Student: A tyrosine sits on a helix of our target, an ester cyclase from Flavobacterium, with acidic residues just before it and a threonine one turn on. What suits a site like that?

The target sequence is: MKNEENRSVIQGLYAAINVKDFEYIKTLGHEKSEWFDIPFNSTTIGESSIVASWEKRFTIFPDVTYEIKNLIATDSYVIVQGIERGTHNGTLKLYEKEVEPKGTAIEVGFCDVYYLESGKILKANSNFDVCSLLRQLAA

The starting minibinder, 82 residues long, is: SGKERARVKSLRDQISKLEAVFEKYLGKAQAEGKHVEQVEALLDEFKAVVATIKPDDDAATLAAKLSQTRNIYVRLIALRAQ

Structure prediction before any mutation:
Amino acid sequence: MKNEENRSVIQGLYAAINVKDFEYIKTLGHEKSEWFDIPFNSTTIGESSIVASWEKRFTIFPDVTYEIKNLIATDSYVIVQGIERGTHNGTLKLYEKEVEPKGTAIEVGFCDVYYLESGKILKANSNFDVCSLLRQLAA
Amino acid sequence: SGKERARVKSLRDQISKLEAVFEKYLGKAQAEGKHVEQVEALLDEFKAVVATIKPDDDAATLAAKLSQTRNIYVRLIALRAQ
Repeated sequence: MKNEENRSVIQGLYAAINVKDFEYIKTLGHEKSEWFDIPFNSTTIGESSIVASWEKRFTIFPDVTYEIKNLIATDSYVIVQGIERGTHNGTLKLYEKEVEPKGTAIEVGFCDVYYLESGKILKANSNFDVCSLLRQLAA
Repeated sequence: SGKERARVKSLRDQISKLEAVFEKYLGKAQAEGKHVEQVEALLDEFKAVVATIKPDDDAATLAAKLSQTRNIYVRLIALRAQ
């Protein structure tokens, strides 16, 4: 079933992210892949877009991990809802602000949407609770 | 068709790349002396799925086999977290 195949792709993605297995993550990219990062209003294109997006995240939160709360898979789409946890240890540039790290532990909700074809991620929309993140960093 | 042939090629390539990833994890387990027999068992499961791949398998069949190998990869990662 295509939805079961797509579920396995995305379950594998988050498992690989949590252990920084970029070699596995690269297997999921496509030369035409588009990664849209909603909070940063930015798009990256290409086979490396999926790796580049996660490498950027690790620069800011080197120990970040993802806990899946809900995963909904269809024949074309997977939606993941969950919790992102980490320590703020790199400069965060968001909404024309630069927030220097103070070692703050963060816990924020996220919701990512993936469009898949033939076991590859062709489009991704990443989102997280920016208000919660910024509130935590200001405390 | 051309689309079917391209999809078959992509799926075969993805399985091959996943095998290389699995072999690296076996090497890491051997070097660390940690969970070696369990990683070997998971690699055996992975190779058993690969051994069922036929030259004339269609894209739907290969996608199902790729999904099976990805589920084994998830179990490998969970094992290493222990």

Tutor: We can compare each variant with the best design so far, the template. All structures and outcomes here are computed, with no binding measurement behind them. The first template is the starting design, which has no reliable placement on the target.

Student: What does A63K+Y73M do to the binder?

Tutor: Predicted affinity stays about level, so the template is unchanged. Both swaps lie on helix 3. M73 rests against that tyrosine, target Y24, while K63 forms a salt bridge with target E5 but also approaches the positive target K2. Attraction and repulsion may offset each other.

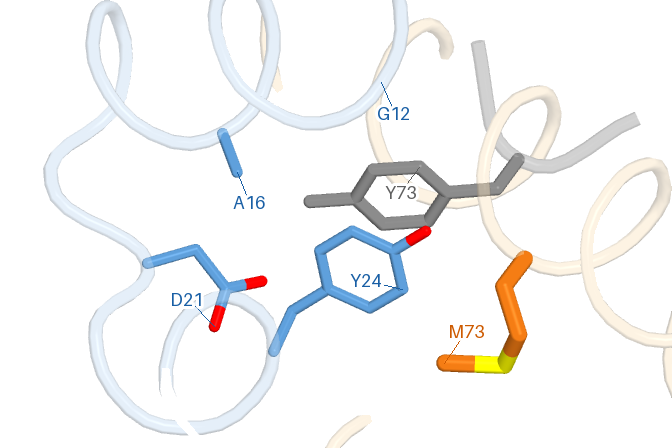
Y73M is shown with target G12, A16, D21 and Y24, the old side chain in gray, the new in orange and target residues in blue. In every panel, a dashed line is a polar contact in that particular model; only those that persist from model to model count as bonds in the text.

Student: And L26N+E40Q?

Tutor: Computed binding goes up, and this becomes the template. The binder now has a defined placement, yet neither N26 on helix 1 nor Q40 on helix 2 touches the target consistently. Contacts don't explain the gain, and neither swap can be credited alone.

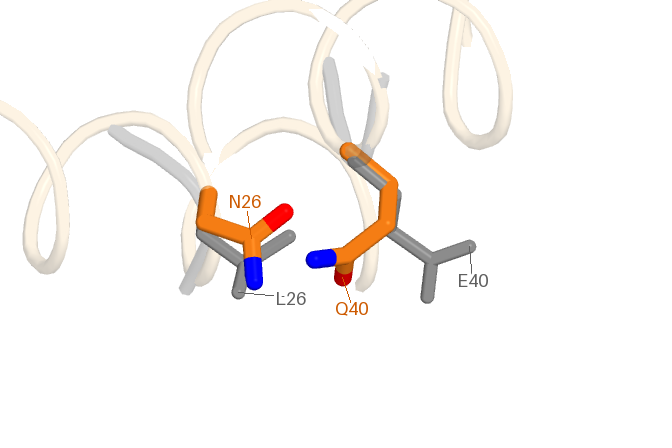
L26N+E40Q is shown, with no target residue near enough to draw.

Student: What about K17R, on helix 1?

Tutor: The modelled interaction gets much weaker. Binder K17 lies against target T27, whereas the arginine variant cannot be placed with confidence. The charge is the same, so the broader guanidinium tip may be what fits poorly.

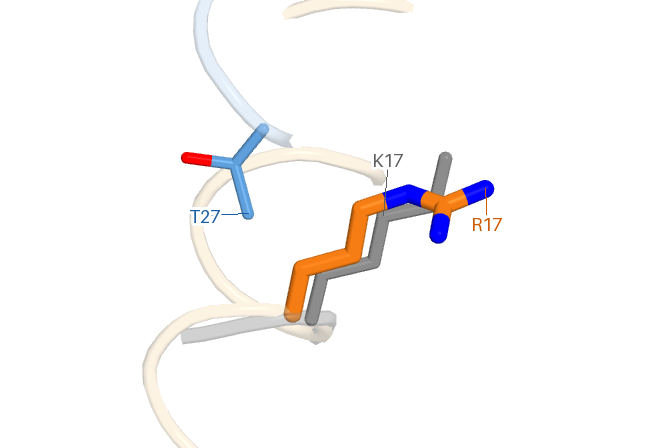
K17R is overlaid on the template's pose beside target T27.

Student: How does S67G fare?

Tutor: Predicted affinity decreases. Binder S67, on helix 3, touches target E5 and hydrogen-bonds to target S8. With glycine the docking becomes uncertain, plausibly because the hydroxyl is gone and glycine tends to loosen helices.

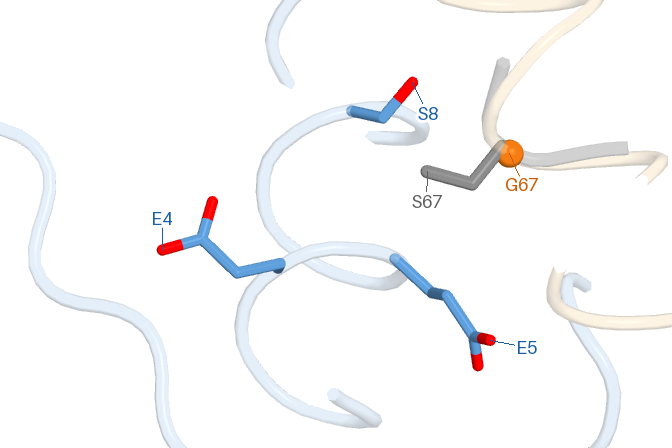
S67G appears with target E4, E5 and S8.

Student: What happens with Q14R+N71D?

Tutor: Computed binding goes down sharply, and no dependable pose remains. In the template, Q14 on helix 1 hydrogen-bonds to the backbone of target S118 and leans on target K120, while N71 on helix 3 grazes target S8 and Q11. Arginine might repel K120, but the swaps' effects can't be separated.

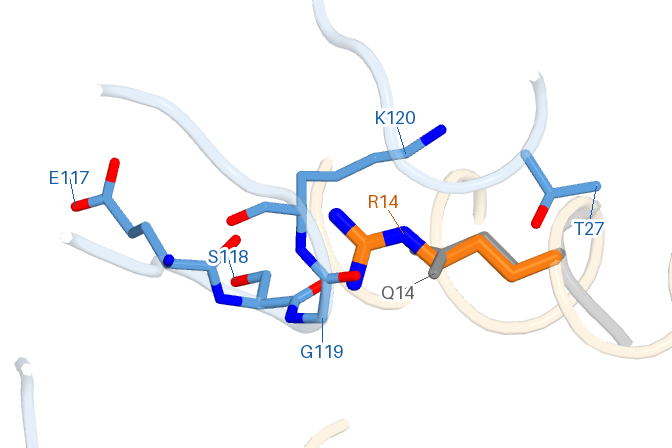
Q14R is overlaid on the template's pose near target T27, S118 and K120.

Student: And R70K, on helix 3?

Tutor: A large decrease in predicted affinity follows. Binder R70 lies against target S8 and V9 and hydrogen-bonds to the backbone of target G119. The lysine variant has no clear placement, suggesting that arginine's reach and spread of hydrogen-bond donors matter beyond its charge.

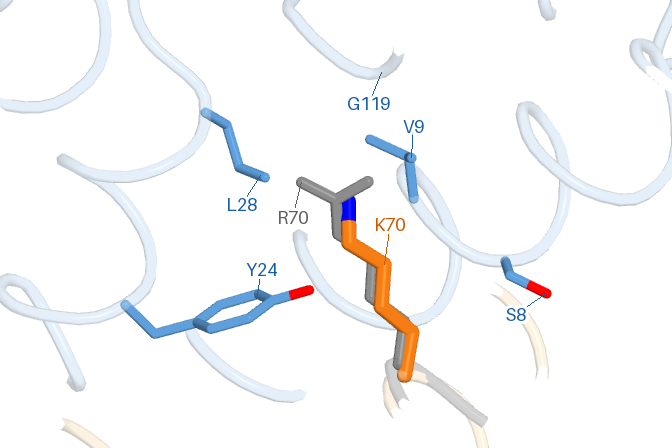
R70K is shown among target S8, V9, Y24, L28 and G119.

Student: What does Q14Y+S67N give?

Tutor: A far weaker modelled interaction. Binder Q14's hydrogen bond to target S118 and binder S67's to target S8 give way to an uncertain pose. Both replacements are bulkier and may crowd the interface, though either could be responsible.

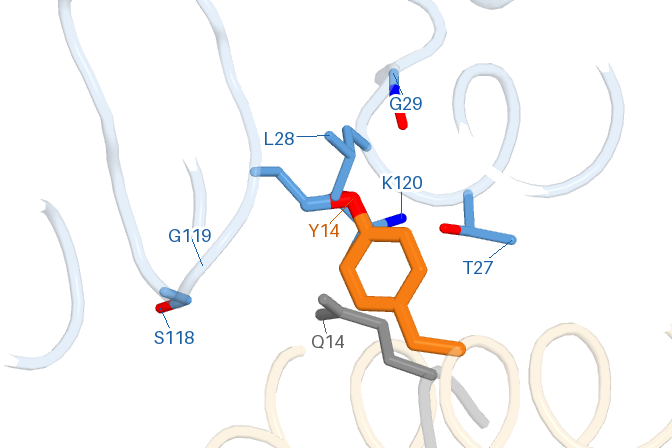
Q14Y appears near target T27, S118, G119 and K120.

Student: How about K24E+A63D?

Tutor: Predicted affinity decreases greatly, and the binder's position becomes unclear. Its K24, on helix 1, forms salt bridges with target D21 and E23 in the template, and its A63 just brushes target E5. Each swap puts an acid near acids, so repulsion is a likely cause at either site.

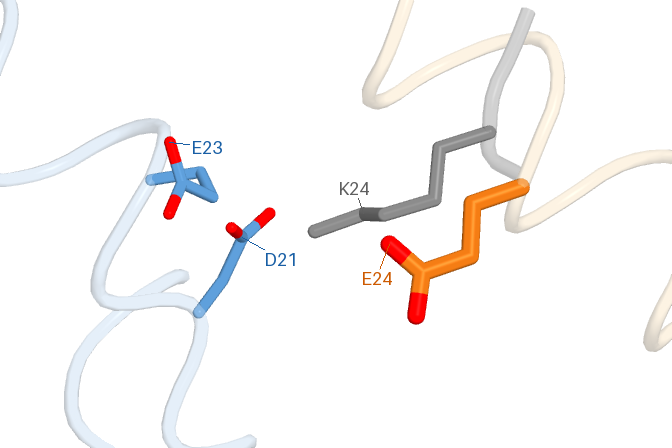
K24E is overlaid on the template's pose beside target D21 and E23.

Student: What comes of R7L?

Tutor: The modelled interaction gets much stronger, and R7L joins L26N+E40Q in the template. Arginine and leucine alike only skim target S118 from helix 1, so the contacts leave this unexplained. Removing a positive charge from a basic stretch of the binder might help, but that is conjecture.

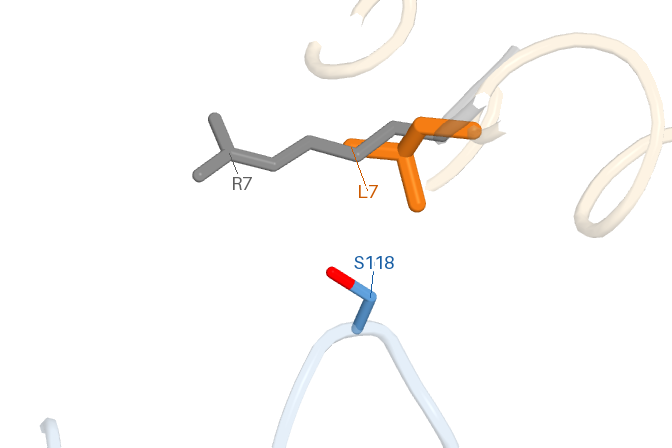
R7L is shown beside target S118.

Student: And Q14S+K24N?

Tutor: Computed binding goes up a great deal, so both swaps enter the template. Where binder Q14 bonds to the backbone of target S118, S14 sits against target T27 and hydrogen-bonds to its backbone and to target K120. N24 gives up the salt bridge to target D21 and has no lasting contact.

Elsewhere, binder S10 gains a hydrogen bond to target K120, binder L11 packs against that lysine, and binder L18 meets target T27. Binder R70 loses its bond to target G119, and binder Y73 leaves target G12. The small serine may let helix 1 settle closer, although neither swap is seen alone.

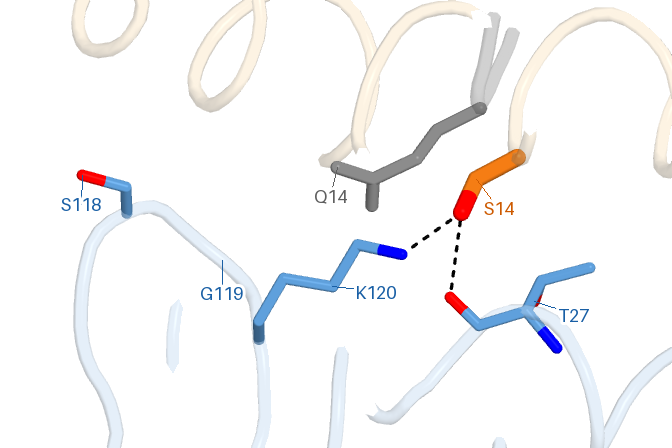
Q14S appears with target T27, S118, G119 and K120.

Student: What about S10H+L18M, both on helix 1?

Tutor: Predicted affinity decreases steeply, and the binder shifts. H10 lies against target H30 and K120 without serine's hydrogen bonds to that lysine. M18 keeps leucine's contact with target Y24 but not with T27.

Binder R70 regains the target G119 backbone, and binder I77 reaches target A16 and Y24. However, binder L11 leaves target K120, and the hydrogen bonds from binder S14 to target T27 and from binder Y25 to target D21 disappear. The new contacts apparently fail to repay those losses.

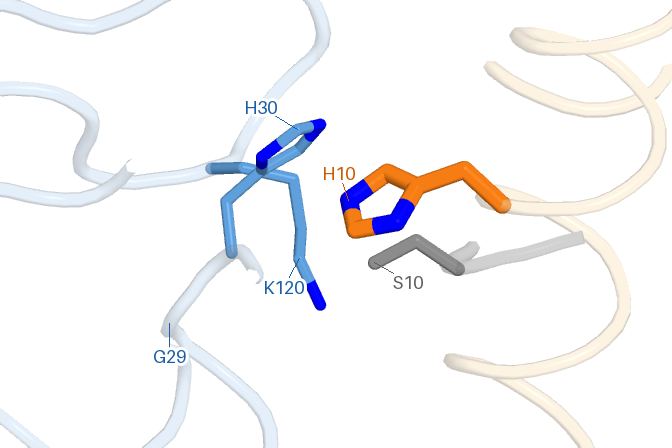
S10H is shown with target G29, H30 and K120.

Student: How does R70M compare?

Tutor: It makes the modelled interaction far weaker, with no settled pose. In this template, binder R70 nestles against target S8, V9 and L28 and hydrogen-bonds to target Y24 and T27, including the T27 backbone. Methionine can mimic arginine's greasy stem but cannot donate those bonds, which probably matters.

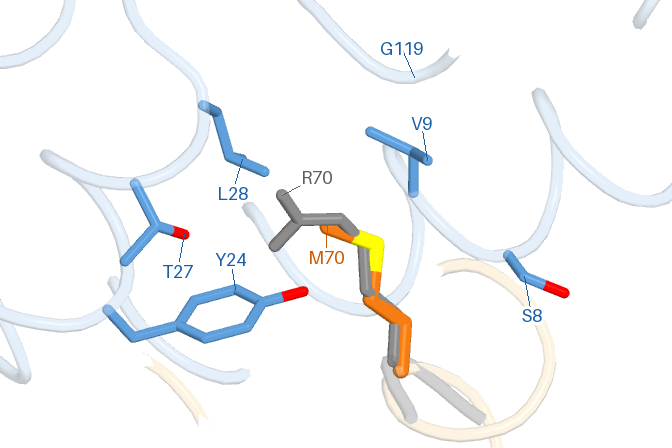
R70M appears among target S8, V9, Y24, T27 and L28.

Student: And R70E?

Tutor: Computed binding goes far down, and the placement is again unreliable. Glutamate is shorter, negative and a hydrogen-bond acceptor, so it presumably cannot replace arginine as a donor to the backbone carbonyl of target T27.

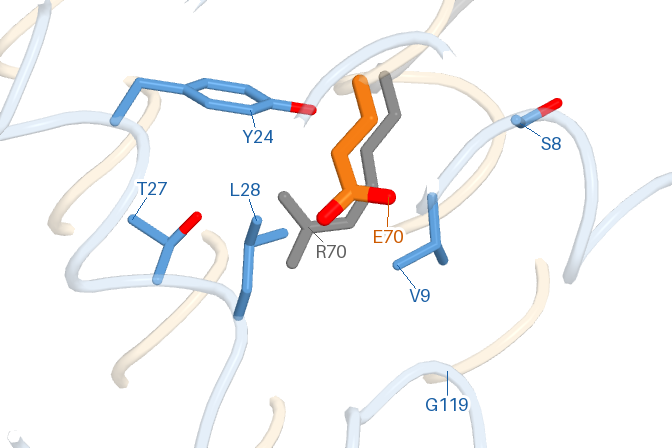
R70E is overlaid on the template's pose near target S8, Y24, T27 and L28.

Student: What does L18Y do?

Tutor: Predicted affinity decreases by a wide margin. Binder L18 fits against target Y24 and T27, while the tyrosine variant finds no convincing pose. Its large, rigid ring may not fit the space leucine fills.

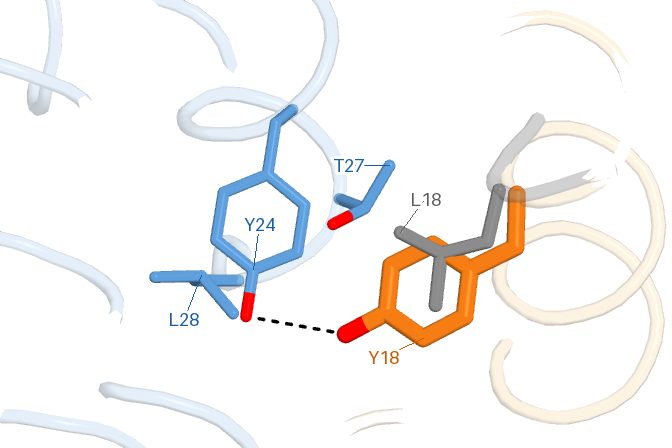
L18Y is shown beside target Y24, T27 and L28.

Student: What about R70K on the present template?

Tutor: Here too the modelled interaction gets much weaker, leaving the docking in doubt. Lysine's compact amine probably cannot span target Y24 and T27 as the flat guanidinium group does.

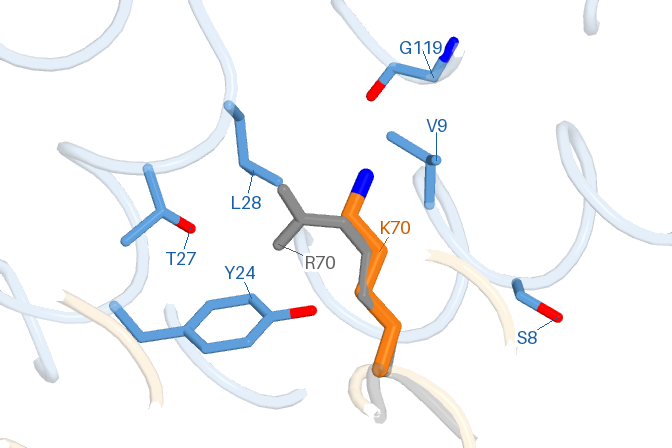
R70K is overlaid on the template's pose among target S8, V9, Y24, T27 and L28.

Student: And A63S+R70N?

Tutor: Computed binding goes down heavily. Binder S63 keeps alanine's contact with target S118 and adds a hydrogen bond to target E5. N70 still touches target S8 and bonds to target Y24, but lacks arginine's contacts with V9, T27 and L28. Binder K17 gains a salt bridge to target E47, while binder N71 loses its hydrogen bond to target S8. Given the other swaps at 70, asparagine's short reach is the likelier culprit, though A63S isn't isolated.

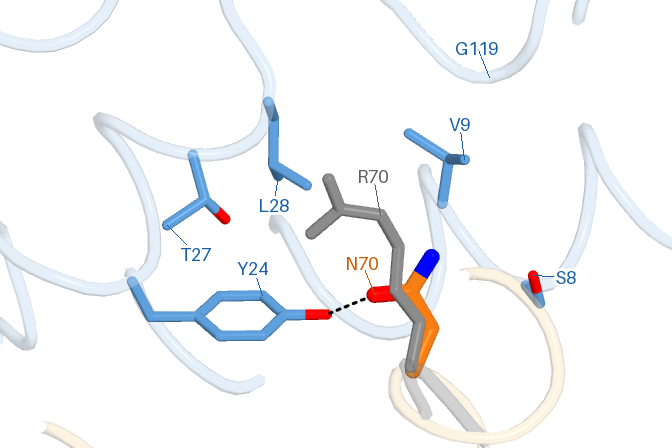
R70N appears with target S8, V9, Y24, T27 and L28.

Student: How does S14R turn out?

Tutor: Predicted affinity decreases sharply. Binder S14's hydrogen bonds to target T27 and K120 give way to an undefined pose. A long, positive side chain probably crowds this spot and repels the lysine.

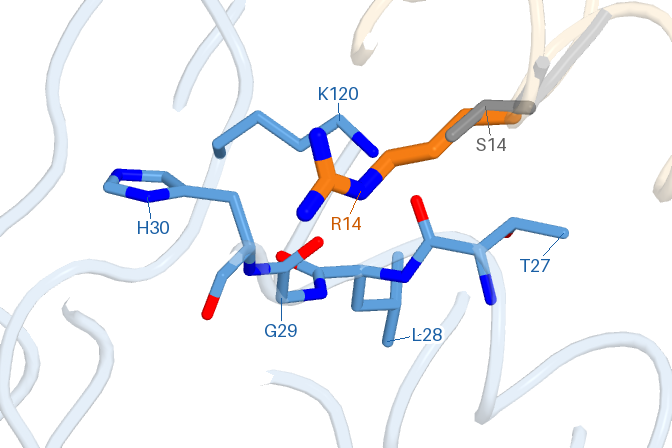
S14R is overlaid on the template's pose near target T27, H30 and K120.

Student: Which design is best overall?

Tutor: The one carrying R7L+Q14S+K24N+L26N+E40Q. Its predicted binding is far stronger than the start's, and its interface, formed by helices 1 and 3, is modelled with confidence.

Its sequence is: SGKERALVKSLRDSISKLEAVFENYNGKAQAEGKHVEQVQALLDEFKAVVATIKPDDDAATLAAKLSQTRNIYVRLIALRAQ

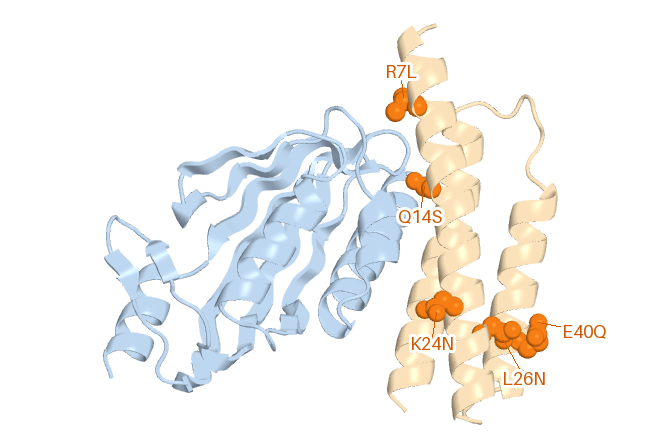
The whole final complex shows the target in pale blue and the binder in pale orange, with side chains that differ from the start as orange spheres.

Student: So what does this target want from a binder?

Tutor: The predictions most clearly favor arginine at binder position 70, packing against target S8, V9 and L28 while hydrogen-bonding to Y24 and T27. On helix 1, they favor small polar residues at 10 and 14, facing target K120, with lysine at 17 against target T27 and leucine at 18 against target Y24 and T27. Serine is preferred to glycine at 67. Leucine at 7 and the N26 and Q40 pair also help, for reasons the contacts don't reveal.

Around that core, binder Y25 and Y73 hydrogen-bond to target D21, binder K3 pairs with target E117, and binder I77 covers target A15 and V19, though no variant isolates their worth.

The predictions argue against replacing binder R70, or assuming that lysine and arginine are interchangeable. They also disfavor tyrosine at 18, arginine at 14 and, on the evidence of paired swaps only, rings at 10 or 14 and acids facing target E5, D21 and E23.